# A nanobody at a glutamine-rich helix

A leucine stands among the glutamines of a helix, offering a hydrocarbon foothold on an otherwise polar surface. It belongs to the target, a bacterial protein annotated as 1-(5-phosphoribosyl)-5-((5-phosphoribosylamino)methylideneamino)imidazole-4-carboxamide isomerase. All structures and outcomes described here are computed rather than measured.

Target sequence: MQIQEIPIQQVLLIRQQVMWPDKDLDFVKVPGDEEAIHLGLIDGGQLKSVISLFQENQSMQFRKFATLESEQGKGYGTSLLKHVFEQCSQPDIQLIWCHARVLKAKFYEKFGMKKVGEAFLKNGIEYVKMEKSRS

Starting nanobody: DVQLVESGGGLVQPGGSLRLSCAASGDSFTLNLMGWYRQAPGKQRELVATILINGISGYADSVKGRFTISRDNAKNTVYLQMNSLRPEDTAVYYCNAVRFLPTGRYDEYWGQGTLVTVSS

Here is the predicted structure of the unmutated complex.
């Protein structure tokens, strides 16, 4: 099992397969992808899970955290996100945050993240901002 | 090292078809990702289609439903079948490949390009 940087076209494939299987690769792009760090978890030579990291000043947002549907529940997502918190705890990063689905908030709380503000609706799904400050 | 050589470009009328090929050569290697980009005059290079070693593939909006990407892993060759071609498909098409390294990094390789012109 290996976690590494991956090229943008691989992260787009996994985003599309997991989140929007009916859409093209252009649909799953997000602003800032060209400057972001894209990480993938590879096991058995195959990409299993992806995450994208967007740094602005001393804060790091992660977005589009996705594990292949057939590979969910095997600890791949946990392993990848643990790596992110270990690597993004460098001295120049003061805050790690995301917009989490409310139903997934307890998963992120295991990593020391806390809810910030009120839940909000986006495309019929409830989200909440979650943050972890440098400790 | 890895070298990519494209072939199959040319001049075709609107509505026509072309099949691009890209063969990778060099010492022993595994290409985890292969794909096609294109660049029209005065425009930025854009992703057209890409395919993982396990066959998972994806397409740009402008070509989805008309283009089909495939690969032959035994030959380290990627193909792009282009159907229902339009004048706006005119571009230099570049083969792209990615090799994962033991260090946790990757190498990215590019071909020299093959010109596709769609004109009456």
């Amino acid at each position: 099992m290996q976690i590494q940087e991956i090229p943008i076209q691989q992260v787009l494939l996994i985003r599309q397969q997991v989140m929007w299987p009916d859409k093209d690769l252009d649909f799953v792009k997000v602003p800032g992808d060209e400057e972001a760090i894209h990480l993938g978890l590879i096991d058995g030579g195959q990409l299993k899970s992806v995450i994208s990291l967007f740094q602005e000043n001393q804060s790091m947002q992660f977005r589009k955290f996705a594990t292949l549907e057939s590979e969910q529940g095997k600890g791949y997502g946990t392993s990848l996100l643990k790596h992110v918190f270990e690597q993004c705890s460098q001295p120049d990063i003061q805050l790690i945050w995301c917009h989490a689905r409310v139903l997934k908030a307890k998963f992120y709380e295991k990593f020391g993240m806390k809810k910030v503000g009120e839940a909000f609706l986006k495309n019929g799904i409830e989200y909440v901002k979650m943050e972890k400050s440098r400790s | 090292d890895v070298q990519l050589v494209e072939s199959g470009g040319g001049l075709v009328q609107p509505g026509g078809s072309l099949r691009l090929s890209c063969a990778a050569s060099g010492d022993s290697f595994t290409l985890n990702l292969m794909g096609w980009y294109r660049q029209a005059p005065g425009k930025q290079r854009e992703l057209v289609a890409t395919i993982l070693i396990n066959g998972i593939s994806g397409y740009a909006d402008s070509v989805k439903g008309r283009f089909t990407i495939s690969r032959d892993n035994a030959k380290n060759t990627v193909y792009l079948q282009m159907n229902s071609l339009r004048p706006e498909d005119t571009a230099v098409y570049y083969c792209n490949a990615v090799r994962f390294l033991p260090t946790g990094r990757y190498d990215e390789y590019w071909g020299q390009g093959t010109l596709v012109t769609v004109s009456s």

Numbering runs sequentially along each chain. That leucine is the target's Leu13, and the nanobody meets its helix mainly through the binding loops CDR1, CDR2 and CDR3. Each trial mutates the best design so far, called the incumbent, and is compared with it.

## 1. G58Y

Predicted binding under G58Y is severely impaired. The binder's Gly58, in CDR2, grazes target Leu13 and Leu25. With tyrosine there, no reliable bound arrangement emerges, perhaps because this close approach leaves no room for a ring. Glycine stays.

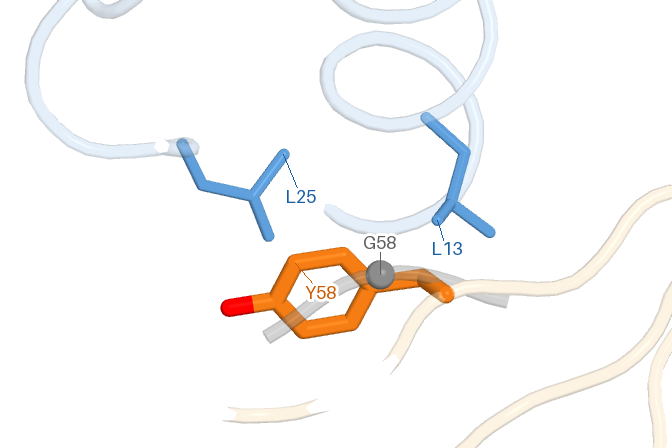
G58Y beside target Leu13 and Leu25, with the old residue in gray, the new in orange and the target's residues in blue. In every panel, a dashed line is a polar contact in that particular model; the discussion ignores those that don't recur across predictions.

## 2. N54Q

Per the model, binding after N54Q moves upward. In CDR2, Asn54 only brushes target Gln46, whereas Gln54 rests against it and hydrogen-bonds to the backbone of target Leu47. The extra methylene probably brings the amide within reach of that strand. Although some contacts with target Gln9 and Glu5 disappear, this variant becomes the incumbent.

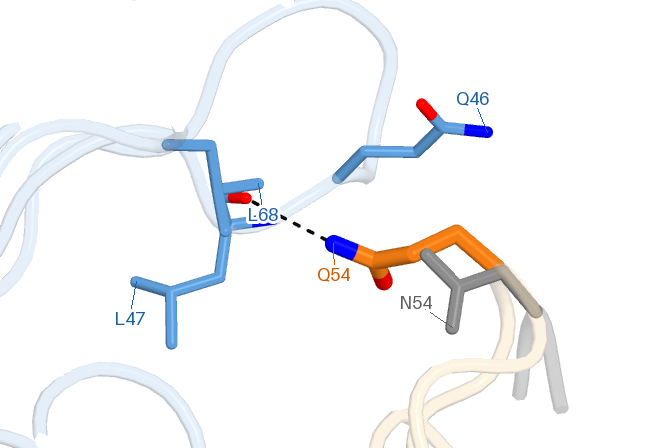
N54Q with target Gln46, Leu47 and Leu68.

## 3. Q54Y

The Q54Y variant's predicted affinity sinks below the incumbent's. Tyrosine gives up the Gln46 contact and the backbone hydrogen bond, merely skimming target Gly45, and binder Ile56 loses target Leu68. New packing around target Gln9 evidently does not compensate, so Gln54 remains.

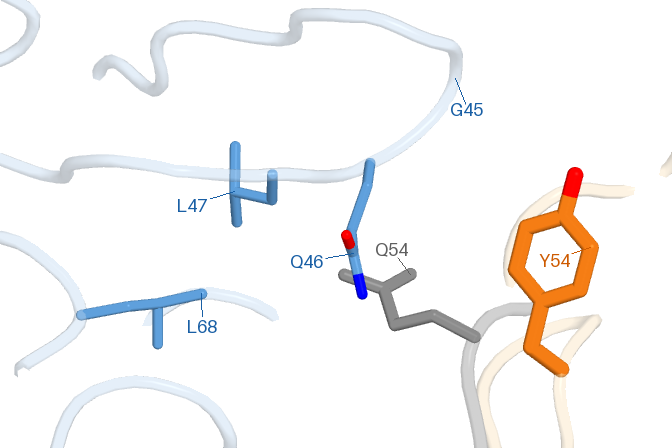
Q54Y with target Gly45, Gln46, Leu47 and Leu68.

## 4. Q54L

According to the prediction, Q54L makes the binder far worse at holding the target, and no dependable complex forms. Leucine approaches glutamine in size but cannot hydrogen-bond through its side chain. Together with asparagine and tyrosine, it suggests that position 54 needs both reach and a flexible polar tip. Glutamine is kept.

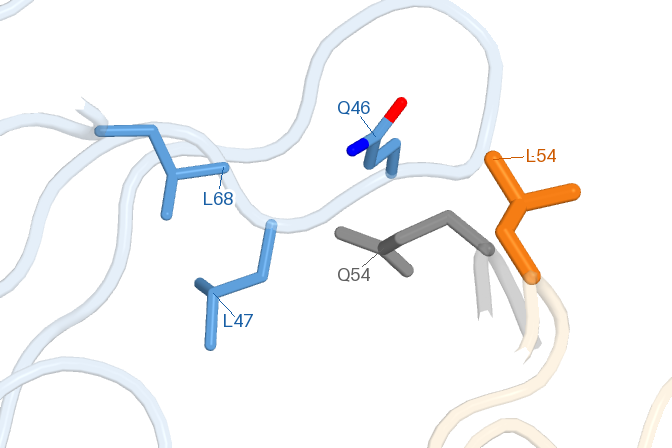
Q54L with target Gln46, Leu47 and Leu68.

## 5. L31F+F100N

Modelled binding under L31F+F100N is greatly improved. Position 31, in CDR1, has no steady target contact before or after. In CDR3, Phe100 lies against target Gln4, Ile6, Gln10 and Ile42; Asn100 trades that packing for a hydrogen bond to Gln10. The backbone of binder Leu101 gains a bond to target Gln4, while some contacts with target Gln9, Pro7 and Ile6 lapse.

A small amide may suit these glutamines better than a ring does, but neither mutation is tested alone. Both enter the incumbent.

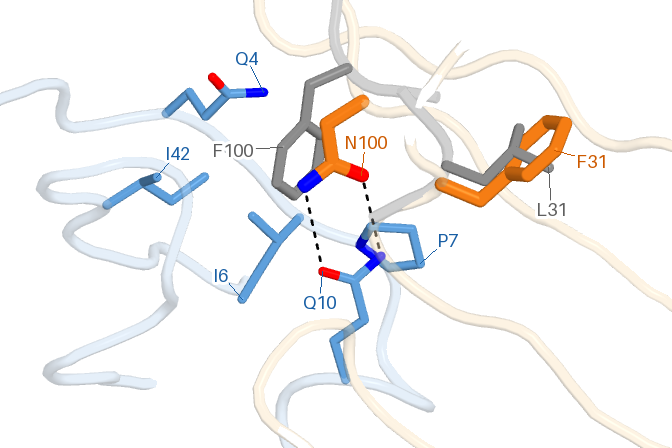
L31F+F100N with target Gln4, Ile6, Pro7, Gln10 and Ile42.

## 6. Y59A+N100T

After Y59A+N100T, computed binding moves downward. Tyr59 in CDR2 only grazes target Asp24 and Leu25 in this incumbent, while Ala59 forms a backbone-to-backbone hydrogen bond with Leu25. Thr100 leans on target Gln4 but lacks asparagine's bond to Gln10. That loss is a plausible cause, though the paired changes cannot be separated. Neither is kept.

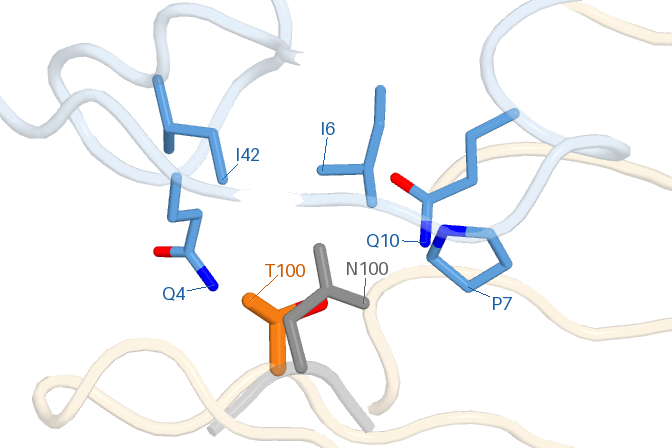
N100T with target Gln4, Ile6, Pro7, Gln10 and Ile42.

## 7. N100L+Y106V

The N100L+Y106V variant's expected affinity falls far below the incumbent's, with no trustworthy bound structure. Leucine removes the amide that bonds to target Gln10, and valine removes the CDR3 ring lying against target Pro7. Either loss could matter, and both mutations are dropped.

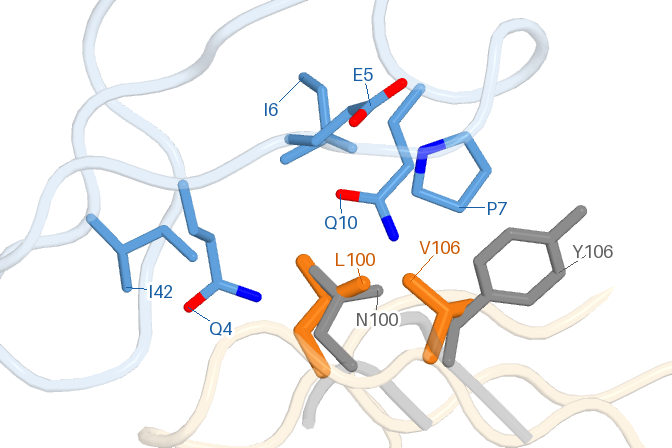
N100L+Y106V with target Gln4, Glu5, Ile6, Pro7, Gln10 and Ile42.

## 8. Y106W

In the prediction, Y106W makes the binder better at holding the target. Tyr106 covers only target Pro7, whereas Trp106 spreads across Glu5, Ile6 and Pro7. Aromatic faces stack well against proline, and the larger indole probably helps by covering the adjoining stretch too. Trp106 joins the incumbent.

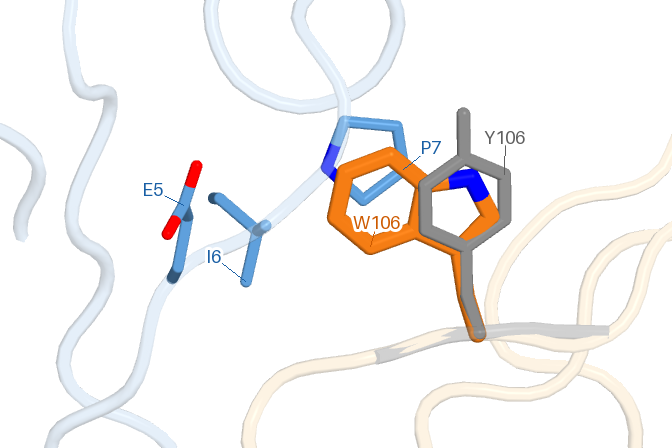
Y106W with target Glu5, Ile6 and Pro7.

## 9. N32G

Predicted binding under N32G is essentially preserved. Asn32 in CDR1 lightly touches target Gln10 and Gly45. Glycine retains only the slight Gln10 contact, and binder Asn100 settles against target Ile42. The side chain at 32 appears to contribute little, and the incumbent stands.

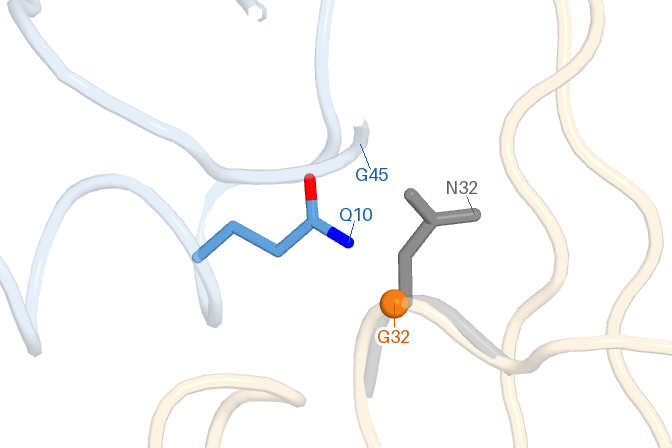
N32G with target Gln10 and Gly45.

## 10. I53L

Per the model, I53L moves binding neither up nor down. Ile53 in CDR2 skims target Gly45 and Gln46, while leucine sits more firmly against Gly45. Closer contact at this edge brings no evident benefit, so isoleucine stays.

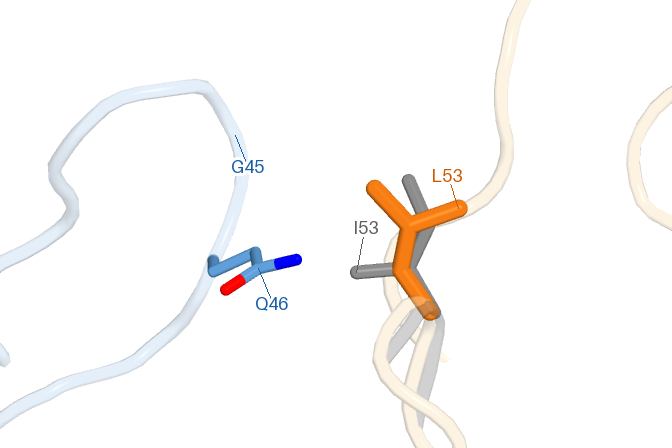
I53L with target Gly45 and Gln46.

## 11. Q54N+W106Y

The Q54N+W106Y variant's predicted affinity drops far below the incumbent's. Asn54 loses the bond to the target's Leu47 backbone and only brushes Gln46 and Leu68, while Tyr106 retreats to target Pro7 alone. The result agrees with trials 2 and 8, where each longer or larger side chain helps separately. Gln54 and Trp106 remain.

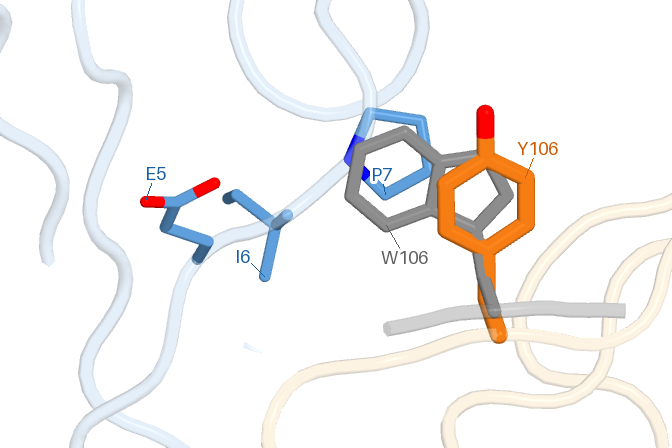
W106Y with target Glu5, Ile6 and Pro7.

## 12. L52H

According to the prediction, L52H leaves the binder worse at holding the target. Leu52 in CDR2 nestles against target Gln10 and Leu13, but histidine keeps only Gln10. Binder Thr50 picks up Leu13, Gln54 presses against target Leu47, and Ser57 gains a backbone bond to target Gln16, while Lys64 loses its bond to target Lys23. A polar ring seems a poorer partner for Leu13, and the mutation is dropped.

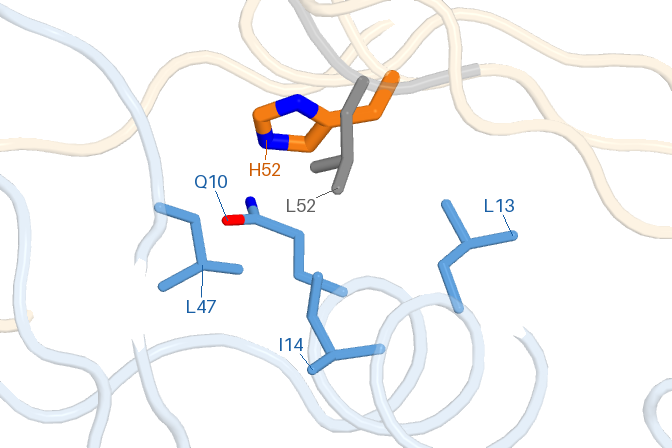
L52H with target Gln10, Leu13, Ile14 and Leu47.

## 13. I53V

Computed binding under I53V is about unchanged. Valine still grazes target Gly45 and gives up only a faint contact with Gln46. Position 53 thus appears tolerant of similar aliphatic side chains. The incumbent keeps Ile53.

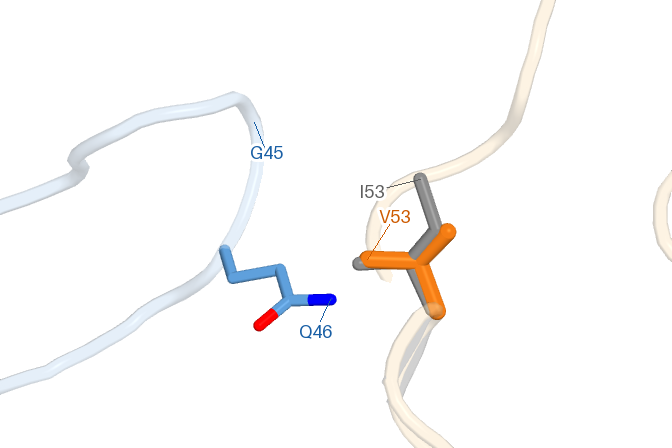
I53V with target Gly45 and Gln46.

## 14. L52T

Modelled binding after L52T moves downward. The shorter threonine loses target Gln10 and scarcely reaches Leu13. Like histidine, it gives up close contact between position 52 and Leu13, suggesting that leucine's nonpolar reach matters. Leu52 stays.

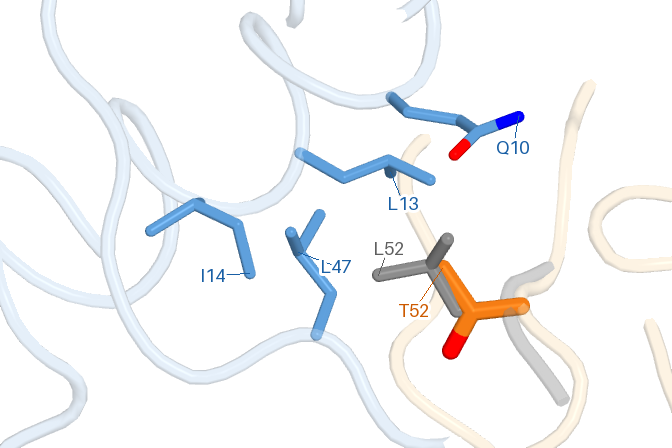
L52T with target Gln10, Leu13, Ile14 and Leu47.

## 15. L33R+Y59H

The L33R+Y59H variant's predicted affinity sinks far below the incumbent's. Arg33 in CDR1 lies against target Gln9 and Gln10 just as leucine does, so those contacts do not explain the fall. His59 lacks Tyr59's backbone bond to target Leu25 and only brushes Asp24. Binder Ile56 also loses target Gln17, and Lys64 loses target Lys23. This flank may be loosening, but neither mutation can be blamed alone, and neither is kept.

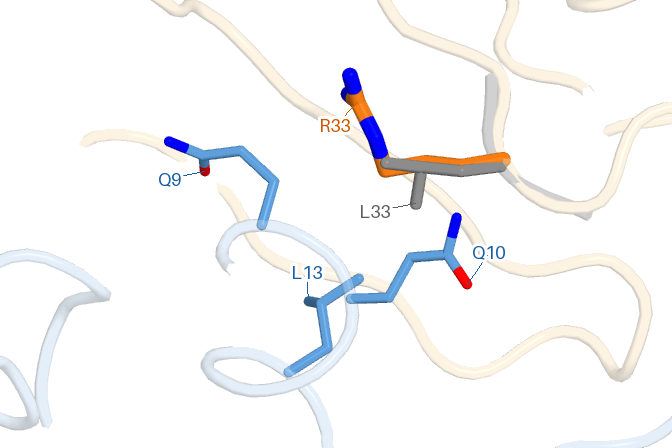
L33R with target Gln9, Gln10 and Leu13.

## The resulting design

The best design is the incumbent from trial 8, carrying L31F+N54Q+F100N+Y106W. It is predicted to bind far better than the start, through a confidently modelled interface.

Final nanobody: DVQLVESGGGLVQPGGSLRLSCAASGDSFTFNLMGWYRQAPGKQRELVATILIQGISGYADSVKGRFTISRDNAKNTVYLQMNSLRPEDTAVYYCNAVRNLPTGRWDEYWGQGTLVTVSS

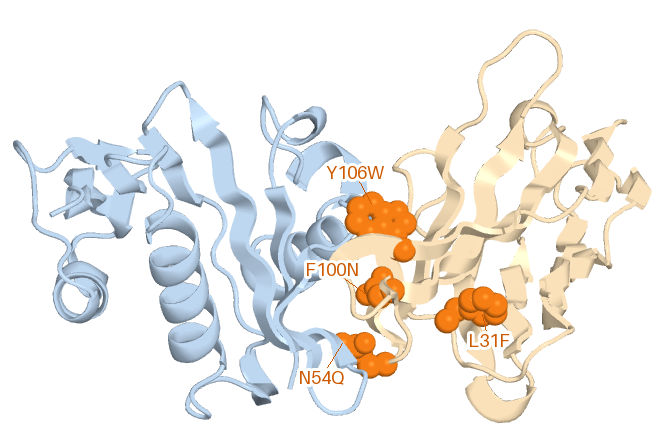
The whole final complex, with the target in pale blue, the binder in pale orange and side chains that differ from the start as orange spheres.

## What the target wants

The predictions favor nonpolar cover for the target's helix. Binder Leu52 meets Gln10 and Leu13, supported by Leu33 against Gln9 and Gln10, and by Ile56 against Leu13, Gln17 and Leu68. Beside the helix, they favor glutamine at binder position 54 to reach the target's Leu47 backbone, and a broad tryptophan at 106 over target Glu5, Ile6 and Pro7. Asn100, bonded to target Gln10, is also favored, though its evidence comes only from paired mutations, including the one that brings in Phe31.

Backbone hydrogen bonds complete the modelled interface, linking binder Tyr59 to target Leu25, Leu101 to target Gln4, and the framework's Lys64 to target Asp22 and Lys23. Binder positions 32 and 53 tolerate the changes tried. The predictions argue against a bulky ring at 58, histidine or threonine at 52, and short, nonpolar or aromatic replacements at 54.